Side-chain substitutions in a minibinder against an anti-anti-sigma factor

The starting design was a 70-residue minibinder that laid its second and third helices against an anti-anti-sigma regulatory factor from Burkholderiaceae. All structures and outcomes described here are computed predictions, plausible but unverified by measurement.

Target sequence: MTTAITVPIDIPMTIYHAAELKDVLLASIEEATHVRFDLSAVSEIDCAGAQLLFAARRSADERRHACEFVAASEGLRATLTLLGLGGMLAGGDSSAAVVPELERATS

Starting binder sequence: MSVKELFEKAEEKAEGMPMKDFAEAMAEVSDELLEEAEEKGDEELIKRLEEEFRKTAEILLGFIEKENNN

This is the structural model for those sequences.
Amino acid sequence: MTTAITVPIDIPMTIYHAAELKDVLLASIEEATHVRFDLSAVSEIDCAGAQLLFAARRSADERRHACEFVAASEGLRATLTLLGLGGMLAGGDSSAAVVPELERATS
Amino acid sequence: MSVKELFEKAEEKAEGMPMKDFAEAMAEVSDELLEEAEEKGDEELIKRLEEEFRKTAEILLGFIEKENNN
Repeated sequence: MTTAITVPIDIPMTIYHAAELKDVLLASIEEATHVRFDLSAVSEIDCAGAQLLFAARRSADERRHACEFVAASEGLRATLTLLGLGGMLAGGDSSAAVVPELERATS
Repeated sequence: MSVKELFEKAEEKAEGMPMKDFAEAMAEVSDELLEEAEEKGDEELIKRLEEEFRKTAEILLGFIEKENNN
């Protein structure tokens, strides 16, 4: 069964909140096969937050679930782009440059 | 000390703390991201990742030391 949810993230994505952020990301990925994390309320991210987003995406891939990170601010996009992770952000008008050529919808 | 060694040190010092699982996950992710950057041959990305991951590992070690002293 396909389940789709949208989860707003309203905590800073920094090392100070990393344990809480990890729990939210992983619980959501286990609850639904398609999770859209809404980052519009996130004002801060550091490298630890970026690593957690990558870990969450990897965890979803292992479960054959999908997760998207949407509505990221310019600051979040810039940080993720510096780390080579800008392609993880959905709707990336300016951040989609690193999308692999083999990434295509098969359904 | 390498980024990987710094995160491993954090894992050891976090033994028995909630931060241990987080430190372990961060070490795994940092290793995978650096390997991907090396496979692409993107030297600027490699340097940037090492710099940022090192800063994060040092901050993490500081938090672990603070919690151990509480």

On binder helix 2, F22, M26, V29 and L33 covered a largely nonpolar surface formed by target A48, Q51, L52, F54, A55 and L85, while E28 and E32 made salt bridges with target R58. On binder helix 3, L45, R48 and L49 lay against target L82 and L83. Further along, binder E52, F53 and T56 met the patch around target C47 and A48, and binder I59 and F63 reached target I15 in a loop.

1. E28R/L49P, when placed in the starting design, shifted predicted binding unfavorably. Binder E28 had paired with target R58, and L49 had rested on target L83, but the variant could not be positioned reliably. Charge repulsion or a proline-distorted helix could be responsible; the two mutations were not separated.

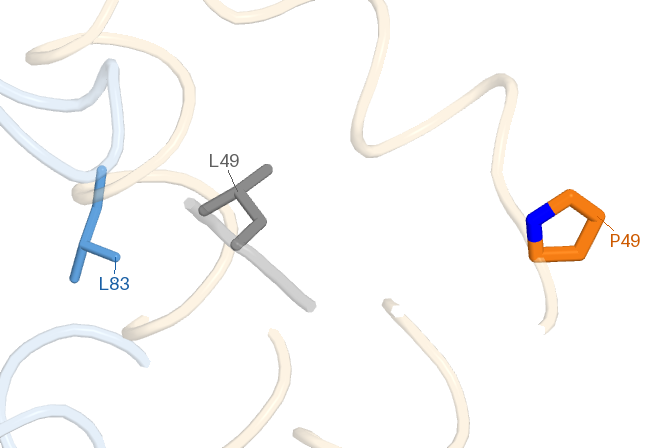
L49P near target L83, with the variant laid onto the earlier design's pose (old side chain gray, new one orange, target residues blue). Dashes in these pictures mark polar contacts in a single prediction; the text goes by what most predictions agree on, which may be fewer bonds.

2. F22L merited a look, because it improved modelled binding. The leucine kept the contact with target L52 and added target A18, while binder M26 gained target I15. A smaller, branched side chain probably fitted more closely between these target helices. The mutation was carried forward.

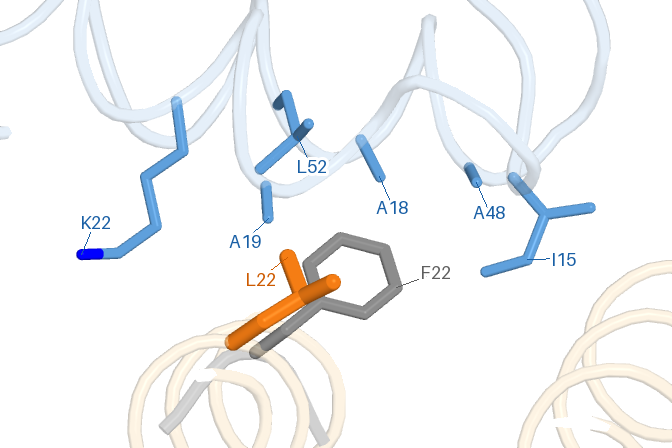
F22L with target I15, A18 and L52.

3. The V29L/E36K variant was predicted to perform worse than the best design so far. Binder L29 still met target Q51 and F54 but lost A55, and binder K36 gave up the glutamate's marginal contact with target F54. This pairing alone could not assign the loss to either mutation.

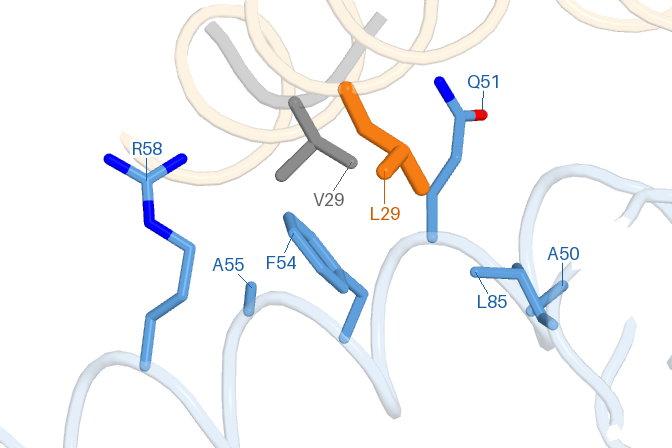
V29L, from V29L/E36K, with target Q51, F54 and A55.

4. The predicted effect of V29L alone on affinity was detrimental. Here leucine touched target Q51, F54 and A55 just as valine had, so the contacts did not explain the result. The longer side chain may have been awkward to accommodate against the target helix.

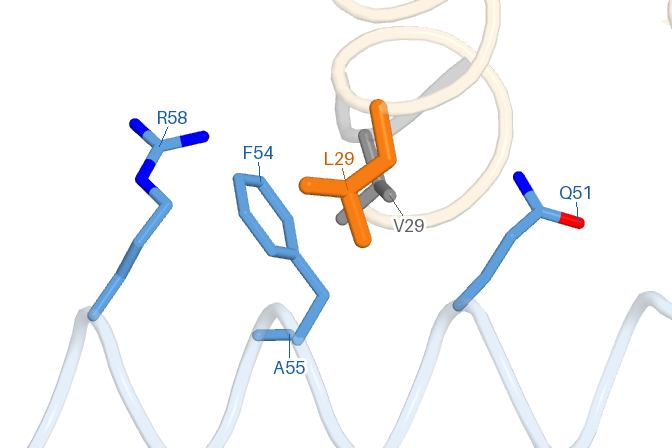
V29L with target Q51, F54, A55 and R58.

5. E52F, introduced into the best design so far, shifted computed binding very unfavorably. The glutamate on binder helix 3 had lain against target C47 and L83, and with phenylalanine no dependable binding arrangement emerged. Although those neighbors are nonpolar, there may have been no room for a rigid ring.

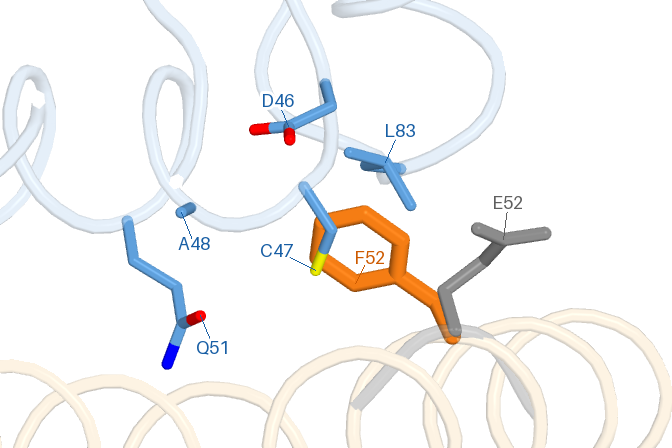
E52F near target C47 and L83, with the variant laid onto the earlier design's pose.

6. L22Y deserved attention, because it impaired predicted binding. Tyrosine retained target A18 and L52 and also reached target I15 and K22, but binder M26 exchanged target I15 and A48 for L52. The ring may have displaced this neighboring methionine, consistent with the earlier preference for leucine over phenylalanine.

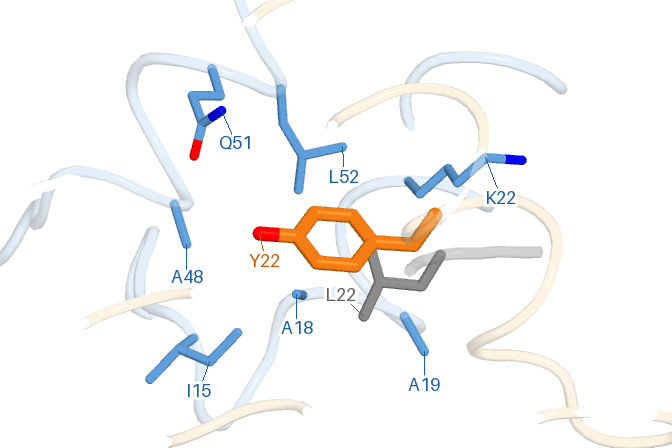
L22Y with target I15, A18, K22 and L52.

7. The I59V variant was modelled as performing on par with the best design so far, and was not kept. Valine preserved the contact with target I15, suggesting that the extra methyl group of isoleucine contributed little.

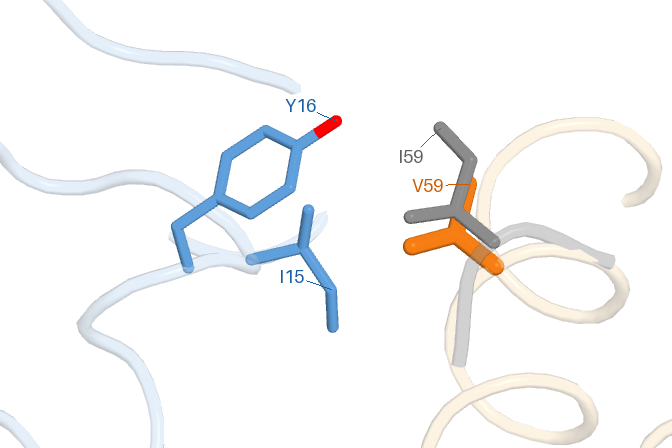
I59V with target I15 and Y16.

8. For E36A, no effect on affinity was expected. Binder E36 had only grazed target F54, and alanine made no lasting contact, so the glutamate appeared dispensable at this edge of the interface. The mutation was not retained.

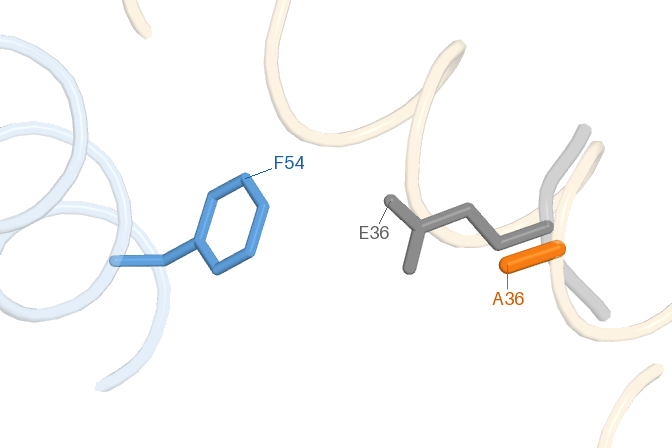
E36A with target F54.

9. L22G, placed in the best design so far, shifted predicted binding sharply for the worse. It removed the side chain that had spanned target A18 and L52, and the binder's placement became uncertain. Both the lost hydrophobic packing and glycine's tendency to loosen helices may have contributed.

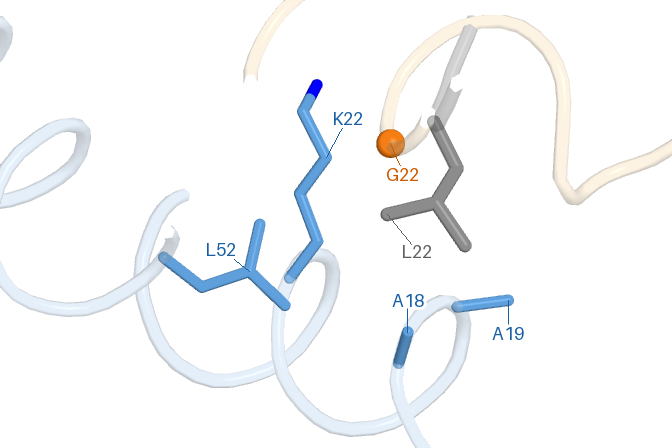
L22G with target A18, A19, K22 and L52.

10. I59L was of interest, because it did not move modelled binding. Leucine merely brushed target I15, where isoleucine had sat firmly. Together with I59V, this suggested that binder position 59 tolerated different aliphatic shapes. Isoleucine stayed.

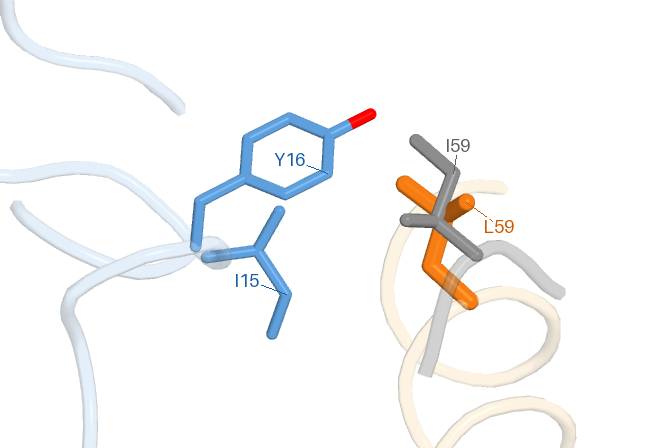
I59L with target I15 and Y16.

11. The E52Y variant was predicted to perform far worse than the best design so far. Where binder E52 had fitted against target C47 and L83, tyrosine left no reliable picture of the complex. A polar hydroxyl thus did not rescue the ring, and either bulk or the missing charge could explain both aromatic results.

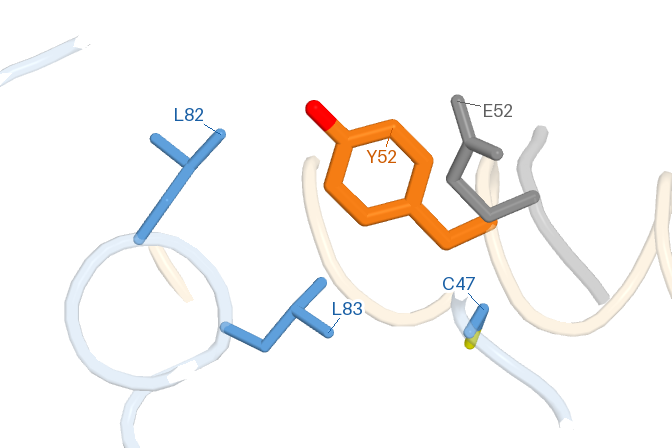
E52Y with target C47, L82 and L83.

12. The computed effect of V29E on affinity was detrimental. Glutamate kept target F54 and A55 and formed a salt bridge with target R58, but lost target Q51. The ion pair probably could not repay the cost of putting a longer, charged group into a compact nonpolar site.

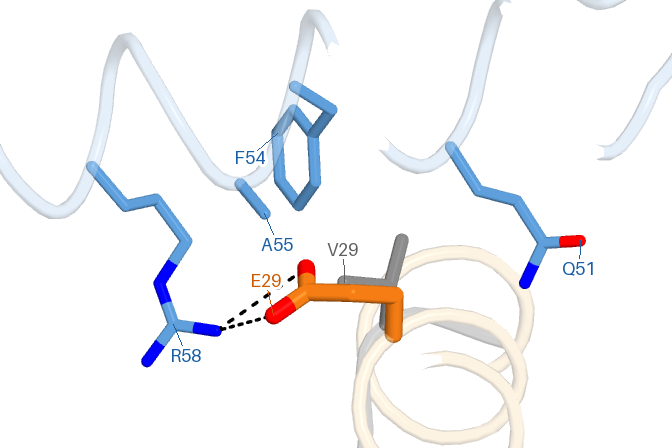
V29E with target Q51, F54, A55 and R58.

13. F53M, introduced into the best design so far, shifted predicted binding favorably. Methionine contacted target C47 and Q51 as phenylalanine had, while binder T56 gained target I15. The flexible side chain may have let helix 3 settle more closely onto the target. It was carried forward alongside F22L.

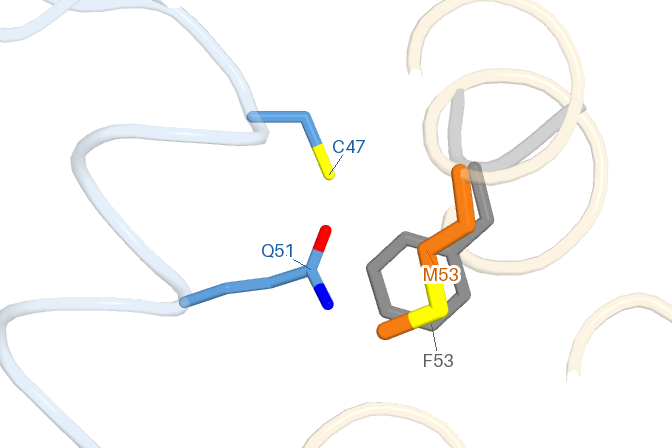
F53M with target C47 and Q51.

14. L33S merited a look, because it impaired modelled binding. Binder L33 had bridged target F54 and L85, whereas serine scarcely reached the former and lost the latter. A short polar side chain presumably left this hydrophobic patch poorly covered.

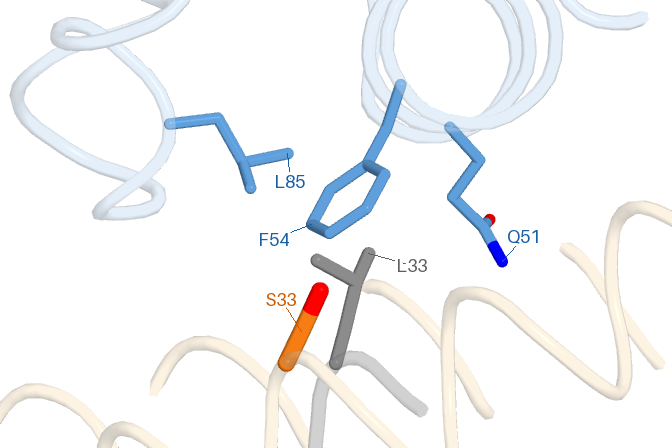
L33S with target Q51, F54 and L85.

15. The F63H variant was computed to perform about as well as the best design so far, and was not adopted. Binder F63 had leaned on target I15 and Y16, while histidine held no persistent contact. That packing near the end of helix 3 therefore seemed to add little.

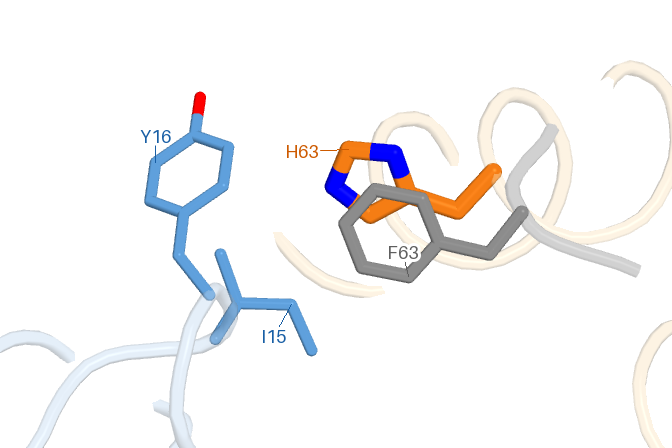
F63H with target I15 and Y16.

16. The predicted effect of E36K/F63M on affinity was beneficial. Binder K36 lay on target F54, as E36 by then did, and M63 kept target Y16 but released I15. The salt bridge from binder E28 to target R58, seen in the starting design, reappeared and may have helped. Neither mutation was tested alone, so neither could take the credit, and both were carried forward.

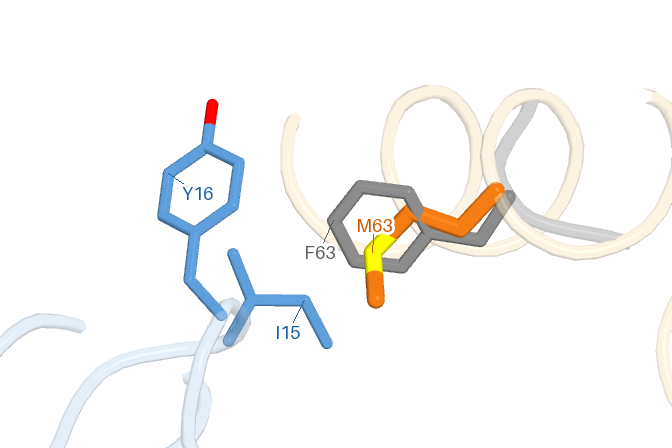
F63M, from E36K/F63M, with target I15 and Y16.

17. L33F, placed in the best design so far, shifted computed binding unfavorably. Phenylalanine retained target F54 and L85 and added target A50 and Q51, and binder M26 also gained packing against target Q51. The wider contact did not account for the decline, though crowding was possible. With L33S, this pointed to a site sized for leucine.

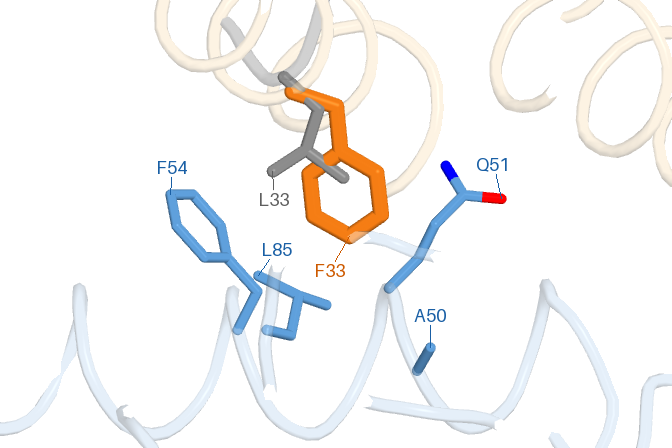
L33F with target A50, Q51, F54 and L85.

18. L60H deserved attention, because it greatly impaired predicted binding. Histidine still touched target I15, as leucine had, but binder M26 lost its own contact with that residue. A polar ring may have disrupted the hydrophobic cluster where both binder helices met the target loop.

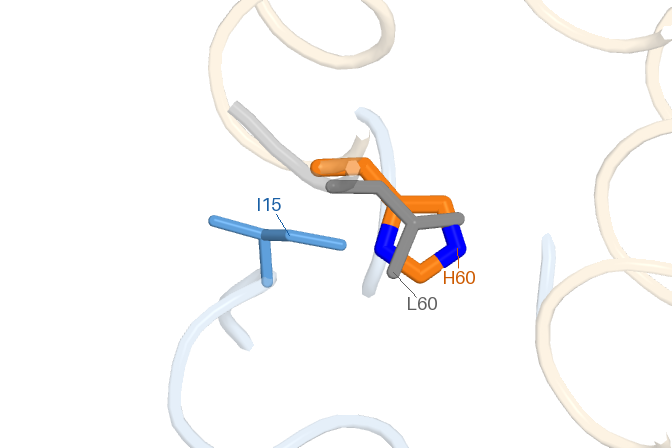
L60H with target I15.

The best design overall carried F22L/E36K/F53M/F63M. It was predicted to bind far better than the starting design, and its interface was modelled with confidence.

Final binder sequence: MSVKELFEKAEEKAEGMPMKDLAEAMAEVSDELLEKAEEKGDEELIKRLEEEMRKTAEILLGMIEKENNN

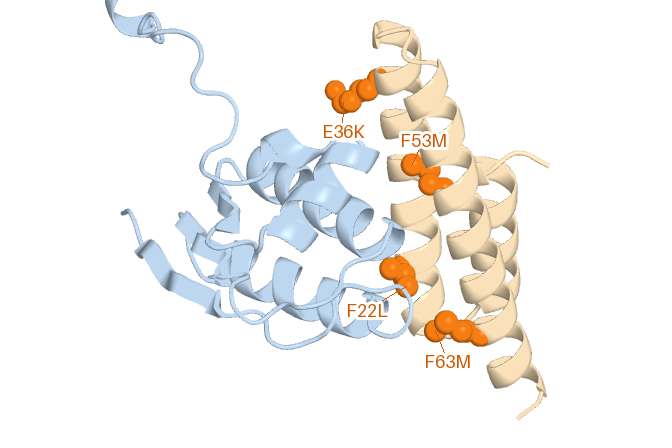
The whole final complex, with the target pale blue, the binder pale orange and the side chains that differ from the start as orange spheres.

For this target, the predictions favored a core of moderately sized, nonaromatic hydrophobic side chains. On binder helix 2, that meant leucine at 22 against target A18 and L52, valine at 29 against target Q51, F54 and A55, and leucine at 33 against target F54 and L85. On binder helix 3, it meant methionine at 53 against target C47 and Q51 and leucine at 60 against target I15, with glutamate kept at 52. Binder M26 was never varied, but its contact with target I15 accompanied the better outcomes at positions 22 and 60.

Around that core, the favored design kept binder E28 and E32 opposite target R58 and binder L49 on target L83. Binder positions 36, 59 and 63 were more permissive, with K36 and M63 favored as a pair. The predictions argued against aromatic rings at binder positions 22, 33, 52 and 53, glycine at 22, longer side chains at 29, polar replacements at 33 and 60, and the E28R/L49P combination. Fit appeared to matter more than reach, since side chains that touched more of the target could still lower predicted affinity.